The target is limonene-1,2-epoxide hydrolase from Sinobacterium.

Target sequence: MIDRVKAPECVENIALVKDFIAAIMRNEKAEILAFFAEQACYHNIPMEPRQGREEIWQELSIIHSLASAIDWQLHHIGSGEGGCVFTERSDRYQVRGQWVSFKVMGIFEIVDGRIMHWRDYFDLQQCMQQLS

Starting nanobody, numbered sequentially rather than by an antibody scheme: EVQLVESGGGLVQPGGSLRLSCAASGYDFSRRAFGWYRQAPGKGREFVAAITSSGSGLYADSVKGRFTISRDNSKNTVYLQMNSLRAEDTAVYYCAAPPGSSPIIAYWGQGTQVTVSS

Structure prediction before any mutation:
């Protein structure tokens, strides 16, 4: 058996991230949190990182409690060195009867079949200008 | 849950100054970005300024050079210093805190009225 980084692992990690995106859209707390390592770090790059499942849920629950529907549109997905997964997405949420959409680039670092590090890159000013 | 309370609005003459405050409570204030928005009568809400958790400010073109956003993490407060005020600045001013995982939804305060009139 080869090192932890191998072609089958890259395919498995892509599938895991696709499953995670589907879980996000189902919007069930226990299902979503099961994808994370206990010590996972979630970092919206223009903001401060969140450490551990409880902090991660505190962040996610804000939008997930307000949205009546969640539709993360996955445009591109691929893997890189060490089995990390890159995504290009339009994250869409239905809030107060209207759809809002934000463009995001994300990276997921997977350890032992769970998300250990998740970073999302986006233009903060562009996003904040849409909060009207 | 983040709660935001604006204060410092009032009536001021053109060319005057006001300082708005936004007291935040709830999650870890020092790790959040905050923004100021305004809504004039009969118009939609528009972006005024934002401040990152590290203290960097972002401004709408209409206020750049006249308004300064700042934060005091020890007081869990965001400020908007408004100088060289014009009639067009008349609006209800709202403080907002975007959520961490998605920047498309914000907690909003109740607003504070700023009126620029002679």
């Amino acid at each position: 058996m080869i090192d932890r980084v191998k072609a089958p692992e890259c395919v498995e990690n892509i599938a895991l991230v696709k499953d995670f995106i589907a879980a996000i859209m189902r919007n069930e707390k226990a299902e979503i949190l099961a994808f994370f390592a206990e010590q996972a770090c979630y970092h919206n790059i223009p903001m401060e990182p969140r450490q551990g499942r409880e902090e991660i849920w505190q962040e996610l629950s804000i939008i997930h409690s307000l949205a009546s529907a969640i539709d993360w549109q996955l445009h591109h997905i691929g893997s890189g060195e060490g089995g990390c997964v890159f995504t290009e997405r339009s994250d869409r949420y239905q809030v107060r009867g209207q759809w809002v959409s934000f463009k995001v680039m994300g990276i997921f670092e997977i350890v032992d079949g769970r998300i250990m590090h998740w970073r999302d890159y986006f233009d903060l000013q562009q996003c904040m200008q849409q909060l009207s | 849950e983040v709660q935001l309370v604006e204060s410092g609005g009032g009536l001021v003459q053109p060319g005057g100054s006001l300082r708005l405050s936004c007291a935040a409570s709830g999650y870890d204030f020092s790790r959040r970005a905050f923004g100021w928005y305004r809504q004039a009568p009969g118009k939609g809400r528009e972006f005024v300024a934002a401040i990152t958790s590290s203290g960097s400010g972002l401004y709408a073109d209409s206020v750049k050079g006249r308004f300064t956003i700042s934060r005091d993490n020890s007081k869990n407060t965001v400020y908007l210093q408004m100088n060289s005020l014009r009639a067009e600045d008349t609006a209800v001013y709202y403080c907002a805190a975007p959520p961490g995982s998605s920047p498309i939804i914000a907690y909003w305060g109740q607003g504070t009225q700023v009126t620029v009139s002679s």

Every structure here is computed, and every change in binding is a model's prediction, not a measurement.

The first trial combines A50V in CDR2 with I104V in CDR3, and predicted binding is weaker. In the starting design, A50 rests against target M128, while I104 sits among target I63, Y93, V100 and F102. Valine might crowd the first site or underfill the second, but the model cannot place the variant reliably, and neither substitution can be singled out.

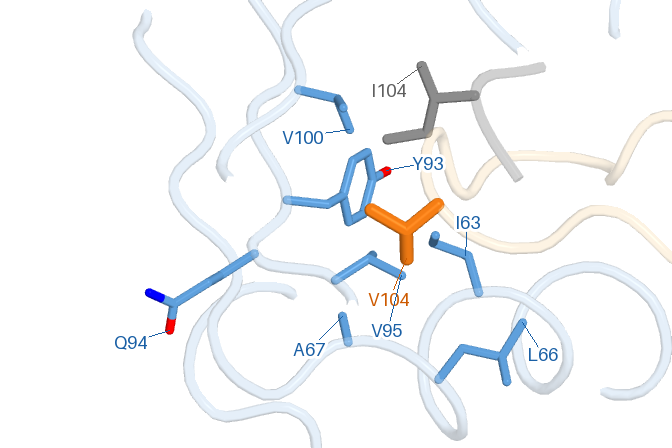
I104V laid onto the earlier design's pose near target I63, Y93 and V100, with the old side chain gray, the new one orange and target residues blue. These views use one predicted model apiece and draw its polar contacts as dashes; the description keeps to bonds found in a majority of the models.

Trial 2 tries A50Y alone, for a predicted loss. A large aromatic ring replaces the methyl group beside target M128, and no dependable pose emerges. There is probably little spare room here.

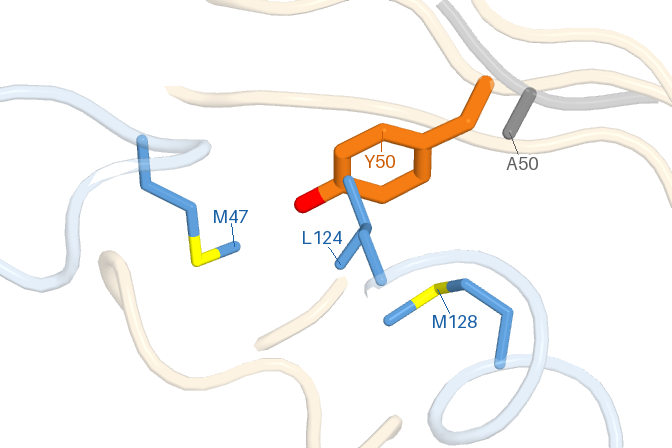
A50Y with target M47, L124 and M128.

With P98R in CDR3, the nanobody is less likely to bind, by the model. The proline lies against target M47 and M128, whereas the arginine variant has no clear placement. A long, charged side chain plausibly suits two methionines poorly, and the loop may also miss proline's rigidity.

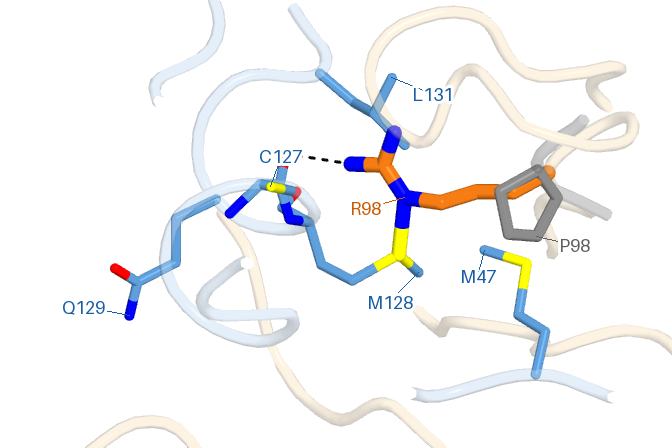
P98R with target M47, M128 and L131.

Trial 4 makes S102N in CDR3, and predicted binding is stronger. The serine touches target Y93, and the larger asparagine reaches target F102 as well. That added contact may outweigh what goes missing elsewhere: binder R31's hydrogen bond to the backbone of target P49, and binder R45's hold on target S132. This variant becomes the working design.

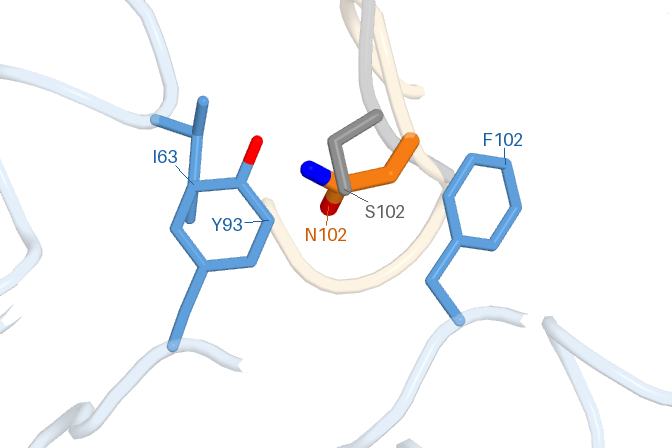
S102N with target I63, Y93 and F102.

Pairing S53V in CDR2 with S101W in CDR3 brings a predicted loss. In the working design, S53 hydrogen bonds to target E48, while S101 nestles against target Y42 and E59 and bonds through its backbone to target N44 and E59. Valine cannot replace the hydroxyl's bond, and tryptophan may be too bulky. With the pose uncertain, both remain guesses.

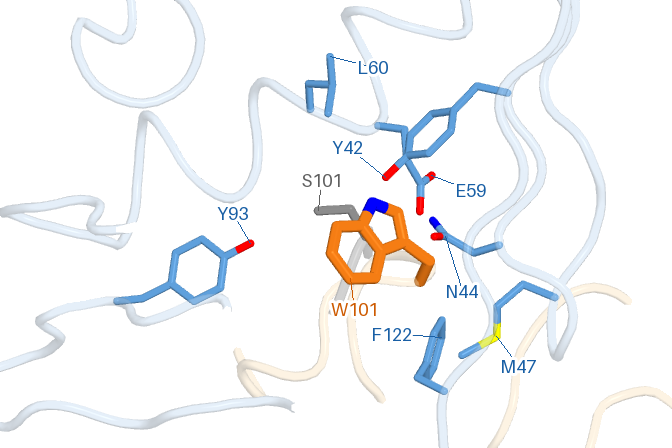
S101W with target Y42, N44 and E59.

R31Q in CDR1 leaves predicted binding essentially unchanged. The arginine forms a salt bridge with target E55 but also sits near the like charge of target R50. Glutamine gives up the bridge and hydrogen bonds to that arginine instead, so the lost attraction and relieved repulsion may cancel. The working design keeps R31.

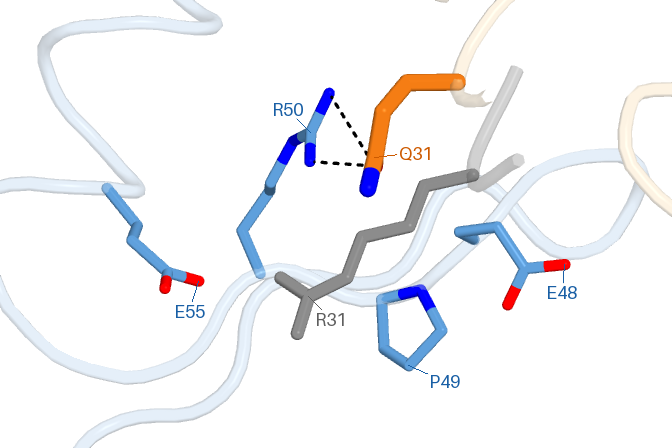
R31Q with target E48, R50 and E55.

Trial 7 combines S53I and I104M, and predicted binding weakens. The hydroxyl that bonds to target E48 is removed again, and flexible methionine replaces the branched isoleucine lying against target I63, Y93 and V100. The model finds no trustworthy arrangement, so either change could be responsible.

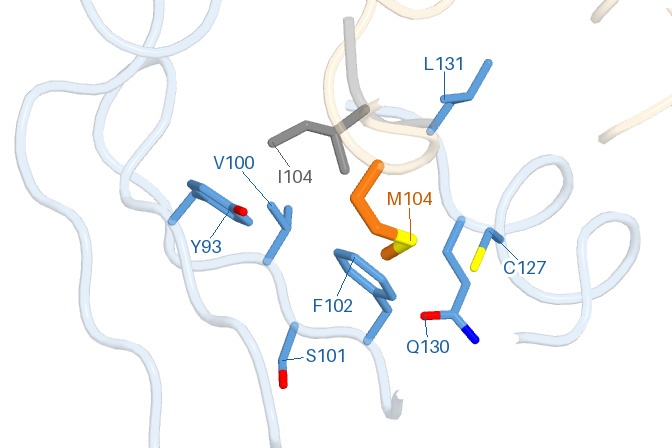
I104M with target Y93, V100 and F102.

D28Q in CDR1 together with I104L makes the design less likely to bind, by the model. Glutamine gains a hydrogen bond to target R50, where aspartate had no consistent partner. Leucine keeps target V100 and picks up target F102, but lets go of target I63 and Y93. Nearby, binder S101 loses its backbone bond to target N44, and binder N102 loses target Y93. Leucine's different branching may unsettle the loop, although it is not tested alone.

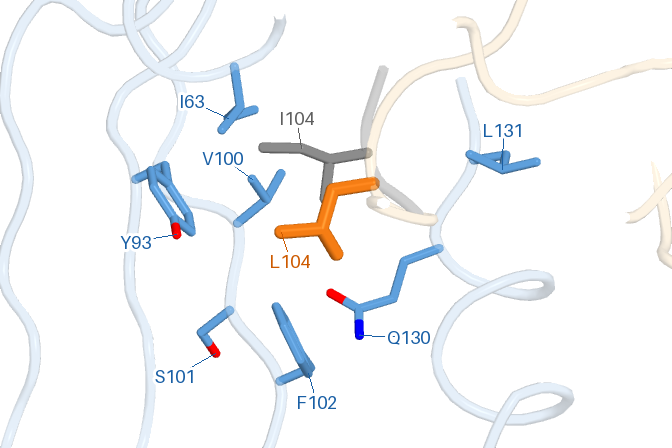
I104L with target I63, Y93, V100 and F102.

Trial 9 makes T52S in CDR2 and I105T in CDR3, and the predicted loss is large. In the working design, T52 only grazes target P46 and L124, and I105 only brushes target L131. The variant cannot be placed with confidence. Both substitutions remove nonpolar surface, but such light contacts do not explain so steep a drop.

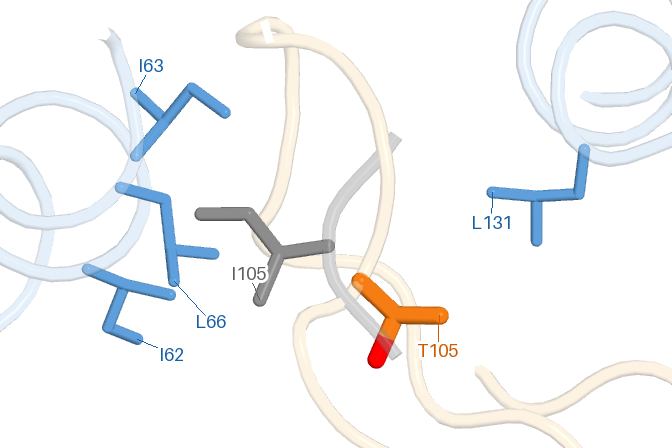
I105T with target I62, I63, L66 and L131.

A33L in CDR1 with S53G gives a predicted gain. Alanine hardly reaches target M47 and L124, whereas leucine settles against both and against target M128. Glycine surrenders the hydrogen bond to target E48. Elsewhere, binder I105 meets target M128 and binder R45 regains its bond to target S132, while binder A50, S101 and N102 shed some packing. Filling the hydrophobic patch is the likeliest benefit, though the pair is not separated. Both substitutions enter the working design.

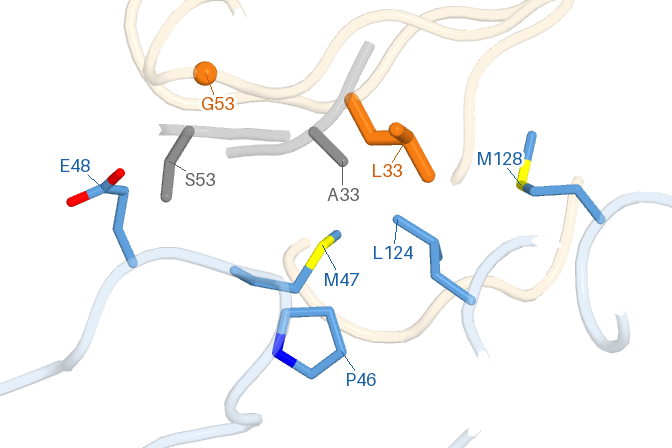
A33L and S53G with target M47, E48, L124 and M128.

After P99S in CDR3, predicted binding is about the same. Proline touches target I62 and L66, and serine retains only the former. Binder P103 and I105 also lose some packing, perhaps offset by a new backbone bond from binder S54 to target E48. The proline stays, though it appears dispensable.

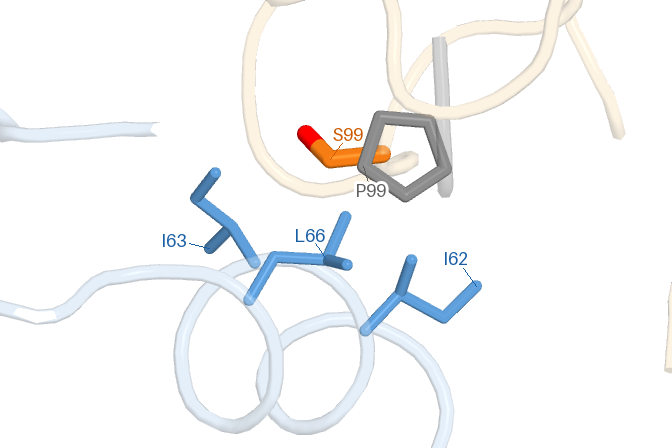
P99S with target I62, I63 and L66.

Trial 12 combines L33K with S101T and Y107D in CDR3, and predicted binding is far weaker. Lysine brings a charge to where leucine meets target M47, L124 and M128. Threonine adds a branch where serine bonds to target N44 and E59, and aspartate replaces a tyrosine that has no lasting contact in the working design. Burying the lysine is a plausible problem, but three changes and an unresolved pose leave the cause open.

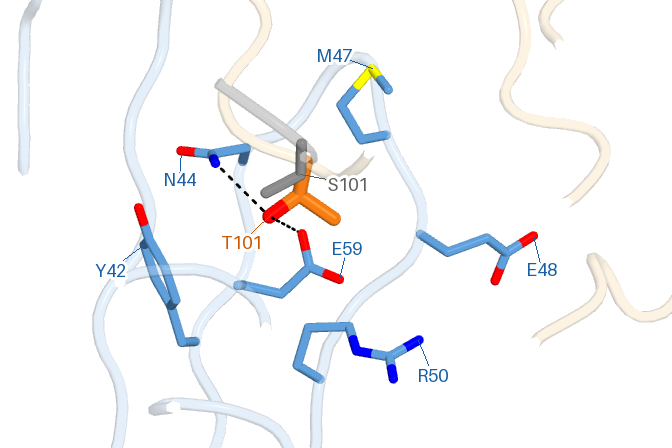
S101T with target N44, M47 and E59.

Y59W, at the edge of CDR2, makes no real difference to predicted binding. Both residues hydrogen bond to target Q125 through the backbone, which probably explains why either ring will do. Binder I105 slips off target M128, and the substitution is not kept.

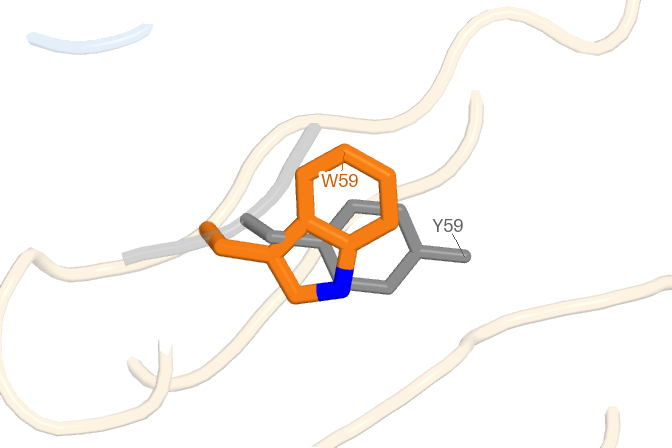
Y59W, with no target residue close enough to be drawn.

With S101N, the design is more likely to bind, by the model. Asparagine preserves the backbone bonds to target N44 and E59. It trades serine's contact with target M47 and side-chain bond to target E59 for packing against target E48 and a bond to that residue's backbone. Binder R31 also gains a salt bridge to target E48, and binder N102 gains a bond to target E59. The amide seems to have the reach to tie this polar region together, and it joins the working design.

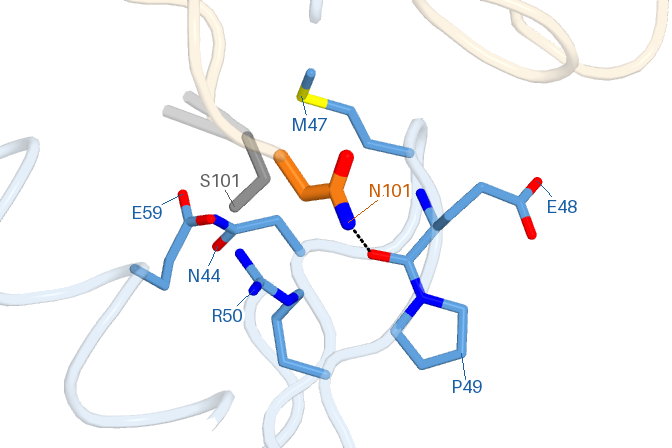
S101N with target N44, M47, E48 and E59.

Trial 15 makes G53S and L58M in CDR2 along with N102T, and predicted binding strengthens. The restored serine leans on target E48 and hydrogen bonds to it again. Methionine extends leucine's contact with target L124 to target Q125. Threonine keeps asparagine's bonds to target E59 and contact with target I63, adding a hydrogen bond to target N44. Binder P103 and I105 also gain contacts with target L124 and M128, respectively. Any of the three substitutions could contribute, and all are kept.

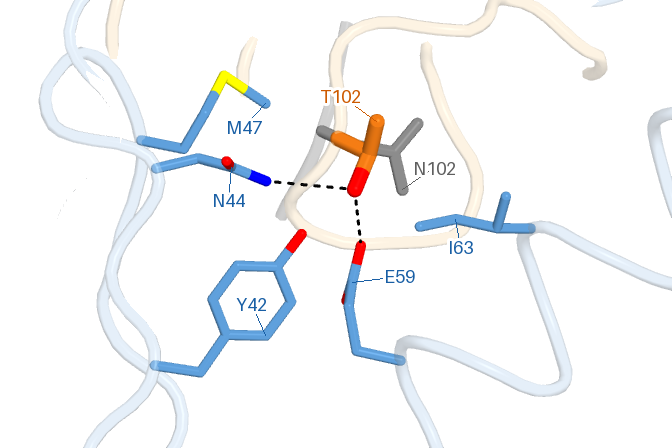
N102T with target N44, E59 and I63.

That variant is the best overall. It differs from the start by A33L, L58M, S101N and S102T, and it has a confidently modelled interface and far stronger predicted binding.

Final nanobody: EVQLVESGGGLVQPGGSLRLSCAASGYDFSRRLFGWYRQAPGKGREFVAAITSSGSGMYADSVKGRFTISRDNSKNTVYLQMNSLRAEDTAVYYCAAPPGNTPIIAYWGQGTQVTVSS

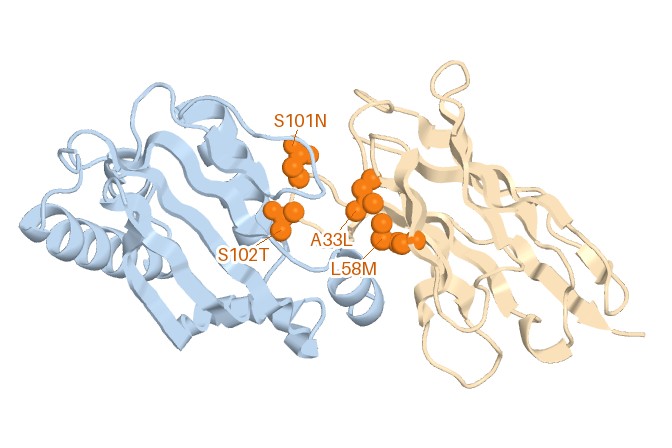
The final complex, with the target pale blue, the binder pale orange and side chains that differ from the start as orange spheres.

Against this target, the predictions favor a binder that covers the hydrophobic surfaces and hydrogen bonds to the polar region beside them. Target M47, L124 and M128 suit a nonpolar side chain such as leucine at binder position 33, with framework Y37 and F47 also covering target M128, and binder M58 reaching target L124 and Q125. In CDR3, P103 meets target F122, L124 and C127, I104 lies among target L66, Y93, V95 and F102, and I105 covers target M128 and L131.

Target N44, E48 and E59 call for compact polar partners: asparagine at binder position 101, threonine or asparagine at 102, and serine at 53, although glycine is tolerated there. Binder R31 adds a salt bridge, but positions 31, 59 and 99 each accept a substitution with little predicted effect.

The clearest things to avoid are tyrosine at binder position 50 and arginine at 98, each a predicted loss on its own. Replacing I104, or placing lysine at 33, valine at 50, valine or isoleucine at 53, tryptophan or threonine at 101, or threonine at 105, also looks risky, though that evidence comes only from combined substitutions.